# Nanobody variants against a Daphniidae CSN8/PSMD8/EIF3K protein

The target is a CSN8/PSMD8/EIF3K domain-containing protein from Daphniidae.

Target sequence: MSSKVVLFESTAQELEKQELEGASGLALADLHSQLLSIYLCNFDLCNAKFLWKRISNEEKTTFPLLGQIWEVGQKLWLKEHNSVFNLLRNTSWPPSIEPYMSCLEENLRLKSLQLIGKAYLSITSATFTELVGYVDHPEDAEKLLAKLQEEQGWTCDSASQLIIPKRQTAQNVPLMRNEEQLQSLTQFVSFLEN

Starting nanobody: EVQLLESGGGEVQPGGSLRLSCAASGFTFDIRDMSWYRQAPGKQREWVSIIFFSGDTIYAESVKGRFTISRDNAKNTLYLQMSSLRAEDTAVYYCARTDLNLATLPGSSSIYWGQGTLVTVKP

All structures and binding effects here are computed, and only experiments could confirm them.

## CDR3 and CDR2

Q: The starting design is the first incumbent, the best design so far. What does T104->H do in its CDR3 loop?

A: Predicted affinity is about level, so the incumbent stays. T104 has no stable partner, whereas histidine rests against target Q114, and the pose adjusts to bring binder L100 against target L148. Added contacts do not always add up to an advantage.

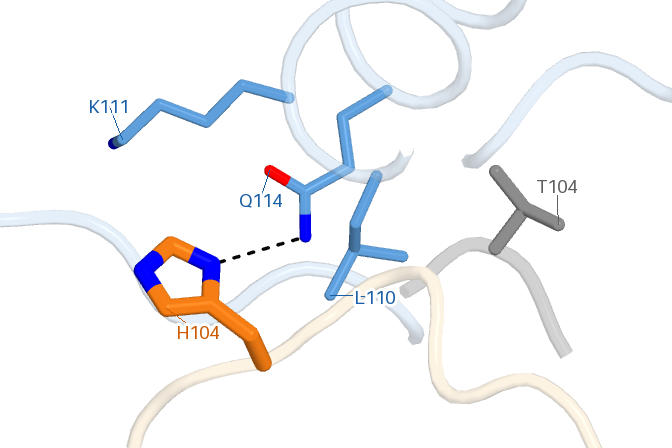
T104->H near target L110, K111 and Q114, with the old side chain gray, the new one orange and target residues blue. Here and below, any dashes link polar atoms that lie close in one sampled model; some don't hold up in repeat predictions, and the text doesn't count them.

Q: How does I50->M fare in CDR2?

A: The mutant underperforms in silico. I50 lies against the ring of target F191, and with methionine the binder moves and that contact disappears. Both side chains are hydrophobic, so the stiffer, branched shape of isoleucine may be what counts.

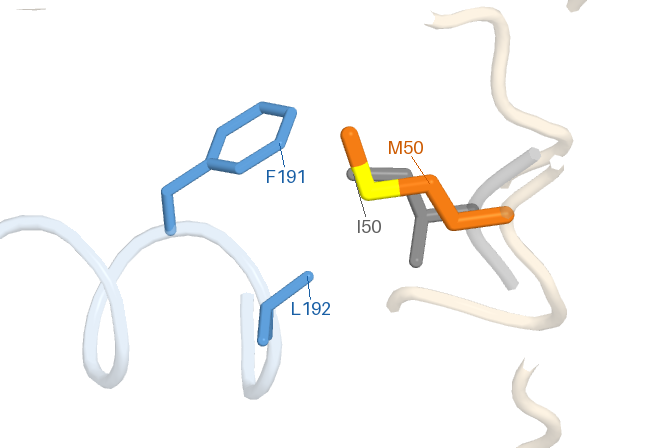
I50->M beside target F191 and L192.

Q: What follows from D99->H in CDR3?

A: Computed binding goes down sharply. D99 touches target E151, and removing one of two neighboring negative charges might seem helpful, yet the mutant cannot be placed reliably on the target. The contacts do not explain this result.

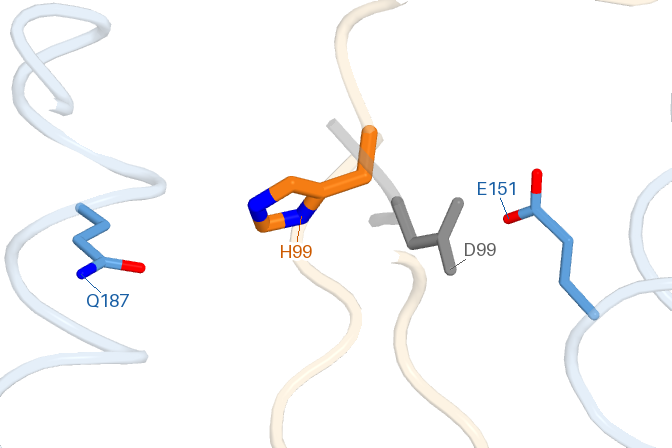
D99->H with target E151 and Q187.

Q: Further along CDR3, what does L102->Q do?

A: It comes out behind in the prediction. L102 nestles against target L113 and Q152, while glutamine finds no lasting partner, probably because a polar amide replaces leucine's hydrocarbon surface poorly. In the altered pose, binder L100 meets target E151 and binder P106 meets target L7, without making up the loss.

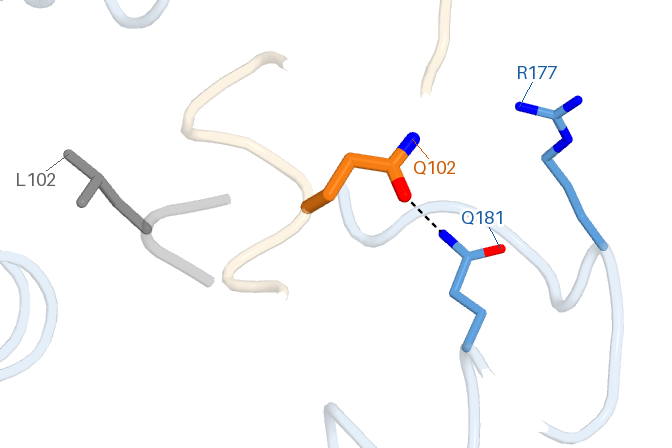
L102->Q near target R177 and Q181, with the old binder overlaid on the new pose.

## CDR1 and CDR3

Q: What is the effect of D30->L in CDR1?

A: Predicted affinity is far lower. D30 only grazes target K143, but with leucine no convincing binding arrangement emerges. So faint a contact hardly accounts for the loss, though aspartate may attract the lysine from a distance or support the loop's shape.

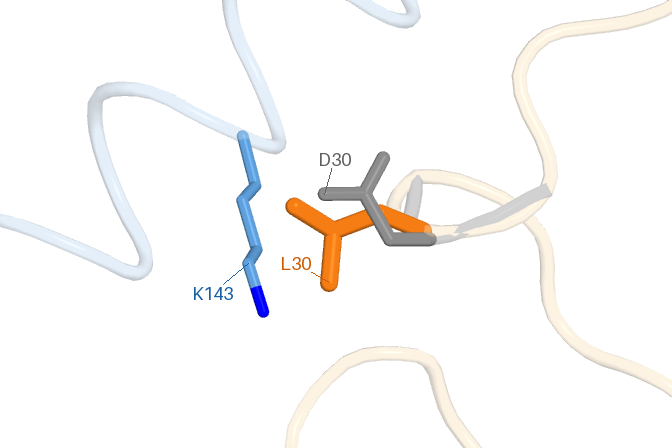
D30->L near target K143, with the mutant overlaid on the earlier pose.

Q: Back in CDR3, how does L102->H compare with the incumbent?

A: It underperforms badly in silico. Leucine's fit against target L113 and Q152 gives way to a complex with no dependable pose. Since glutamine and histidine both fall short, this site appears to prefer an aliphatic side chain, and a rigid polar ring may be especially hard to accommodate.

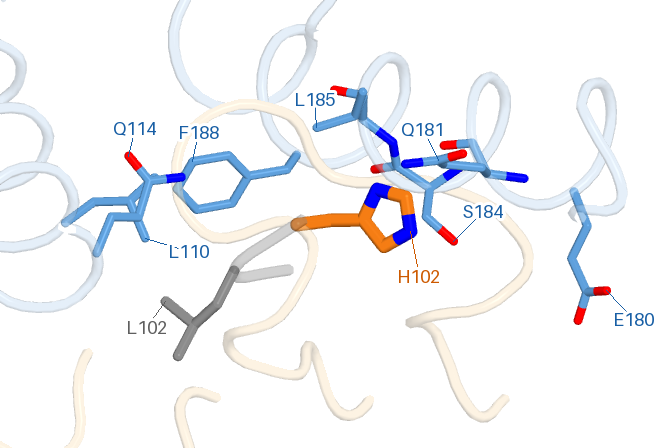
L102->H overlaid on the earlier pose, among target residues including L110, Q114, Q181 and F188.

Q: What does the charge reversal R32->D do in CDR1?

A: Computed binding drops steeply. R32 forms salt bridges with target E150 and E151, whereas the mutant has no trustworthy placement. The likely reason is that aspartate removes both attractions and presents a negative charge to an acidic stretch of helix.

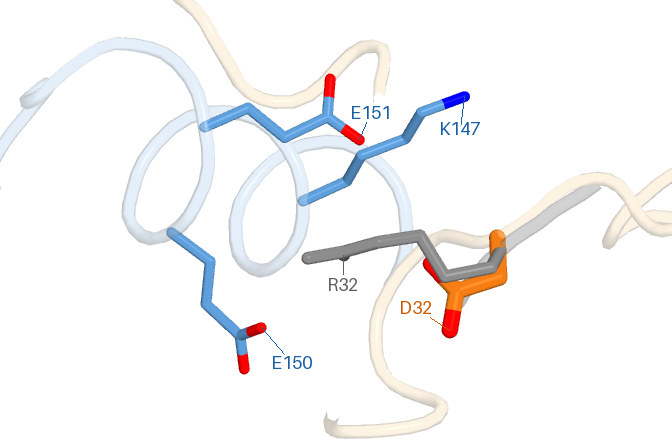
R32->D overlaid on the earlier pose, with target K147, E150 and E151.

Q: And next door, I31->Y?

A: This mutant scores far below the incumbent in the prediction. I31 fits along a target helix, against K143, A146, K147 and E150, and tyrosine leaves the binding geometry unresolved. Alanine and the carbon stems of charged residues can form a small nonpolar seat, which may be too tight for an aromatic ring.

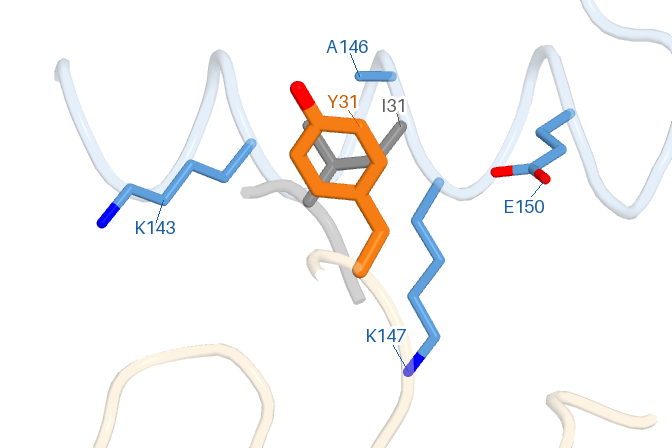
I31->Y against target K143, A146, K147 and E150.

Q: What happens with A103->T in CDR3?

A: It outperforms the starting design in silico and becomes the incumbent. Neither alanine nor threonine keeps a contact with the target, but the binder resettles, bringing its I58 against target S102 and its L100 against target L148. The benefit is presumably indirect, perhaps through the effect of a branched side chain on loop shape.

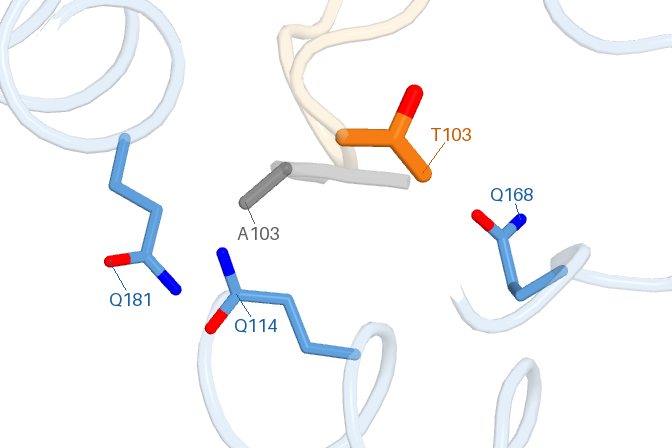
A103->T with target Q114, Q168 and Q181.

Q: With T103 in place, what does L100->R do in the same loop?

A: Predicted affinity is lower, so leucine stays. L100 lies against target K147 and L148, and its backbone hydrogen-bonds to target E151 and Q152. Arginine holds none of these, plausibly because it is long and shares the lysine's charge. As the pose moves, binder S54 gains a hydrogen bond to target E106. However, target E150 loses its hydrogen bond from binder T28 and its packing with binder R32, and binder I58 leaves target S102.

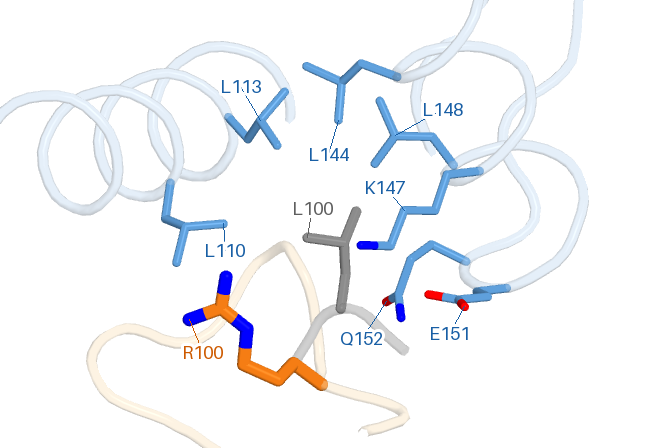
L100->R among target residues including K147, L148, E151 and Q152.

Q: Returning to CDR1, how does I31->T fare?

A: It comes out far behind in the prediction. The incumbent's I31 touches target K143, A146 and K147, while the threonine mutant has no well-defined pose. Threonine keeps the branching but is smaller and more polar. Together with the tyrosine result, this suggests that the site needs both moderate size and hydrophobicity.

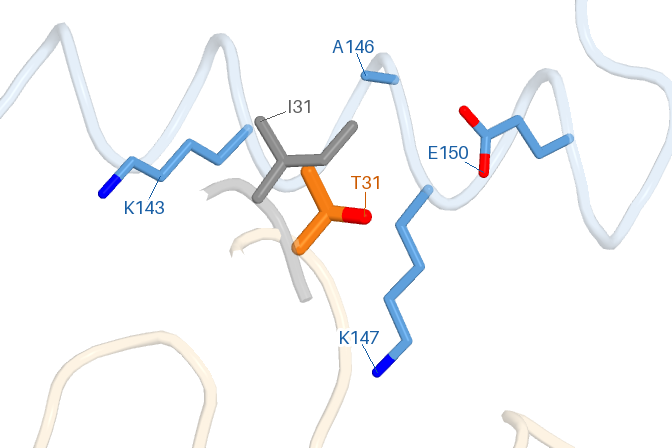
I31->T against target K143, A146, K147 and E150.

Q: What comes of P106->L in CDR3?

A: Computed binding goes up, and L106 joins T103 in the incumbent. Proline has no persistent contact, and leucine only brushes target L7, N107 and L110. The pose also changes, so the backbone of binder T104 hydrogen-bonds to target Q114 and binder L105 meets target F43. Freeing the backbone from proline's ring may matter as much as adding leucine.

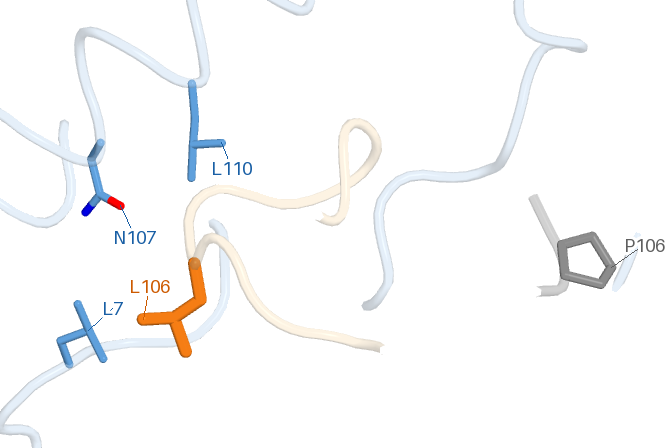
P106->L near target L7, N107 and L110, with the old binder overlaid on the new pose.

## CDR2 and the base of CDR3

Q: What does I58->P do in CDR2?

A: The mutant underperforms in silico by a wide margin. I58 sits against target S102 and C103, whereas proline merely skims target P99. The displaced binder gains contacts from its W47 to target F8 and from its F53 to target K147, but its L102 loses a backbone hydrogen bond to target Q114. Proline lacks a backbone NH and may distort the strand as well as giving up the packing.

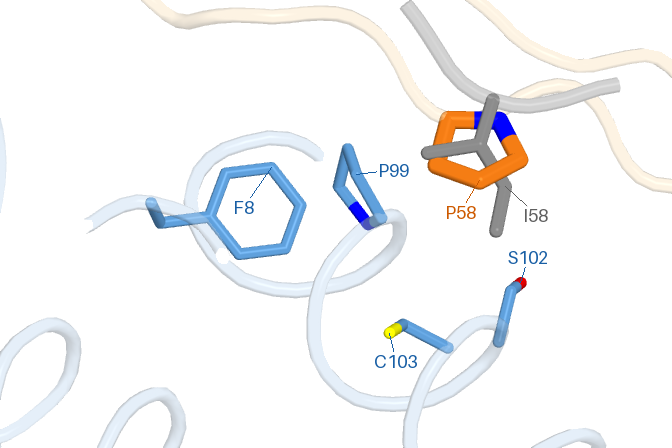
I58->P with target F8, P99, S102 and C103.

Q: How about the nearby charge reversal D56->R?

A: Predicted affinity is higher, and the mutation is carried forward. D56 puts a negative charge close to target E105 and E106. In an adjusted pose, arginine forms salt bridges with both and lies against them and target S102. It also approaches the positive target R109, but turning repulsion from the glutamates into attraction apparently outweighs that cost.

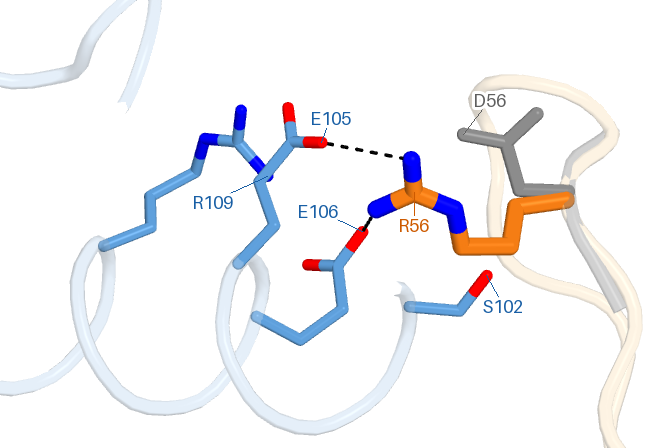
D56->R beside target S102, E105, E106 and R109.

Q: At the base of CDR3, what does T98->E do?

A: It comes out ahead in the prediction and becomes the incumbent. T98 scarcely reaches target K147, while E98 hydrogen-bonds to it through the binder's backbone. A negative charge may also suit the lysine's surroundings, but no salt bridge appears, so the side chain's role is uncertain.

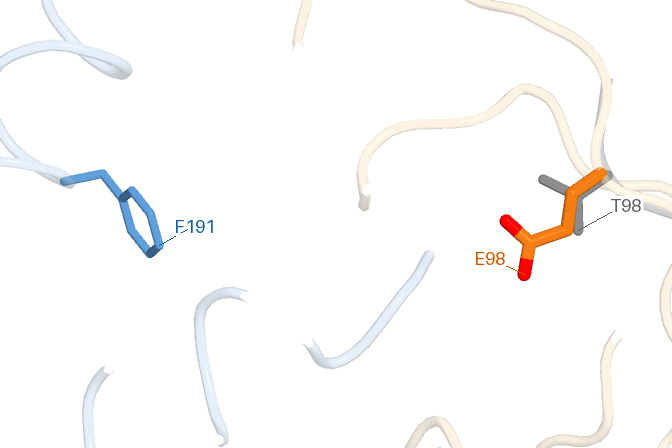
T98->E with target F191.

## The whole interface

The best design overall carries D56->R + T98->E + A103->T + P106->L, and its predicted binding ranks far above that of the start.

Final nanobody: EVQLLESGGGEVQPGGSLRLSCAASGFTFDIRDMSWYRQAPGKQREWVSIIFFSGRTIYAESVKGRFTISRDNAKNTLYLQMSSLRAEDTAVYYCAREDLNLTTLLGSSSIYWGQGTLVTVKP

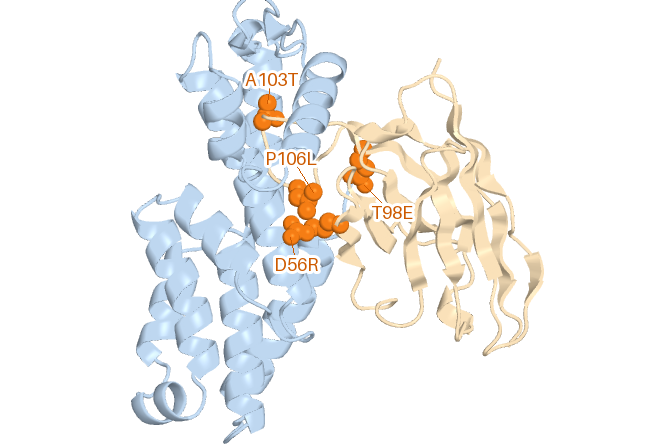
The final complex, with the target pale blue, the binder pale orange and side chains that differ from the start as orange spheres.

So what does this target want from a binder? The final interface is modelled with confidence, and the predictions favor matching charge patch by patch. Binder R32 pairs with target E150 and E151, binder R56 with target E105 and E106, and binder D33 with target K147. Charge alone is an incomplete guide, because binder D99 is strongly preferred to histidine despite its acidic neighbor.

The predictions also favor aliphatic side chains at the packing sites: binder I31 on the target helix around A146, binder I58 against target S102 and C103, binder L100 against target K147 and L148, and binder L102 against target L113, Q152 and W154. Binder F52 and F53 add aromatic contacts, although no mutant tests them. In CDR3, E98, T103 and L106 are preferred, possibly for how they position a loop that makes its hydrogen bonds to the target through its backbone.

The binder changes to avoid, by these predictions, are an acid at 32, a bulkier or more polar residue at 31, polar or charged replacements for L100 and L102, proline at 58, leucine at 30 and, at least in the starting pose, methionine at 50.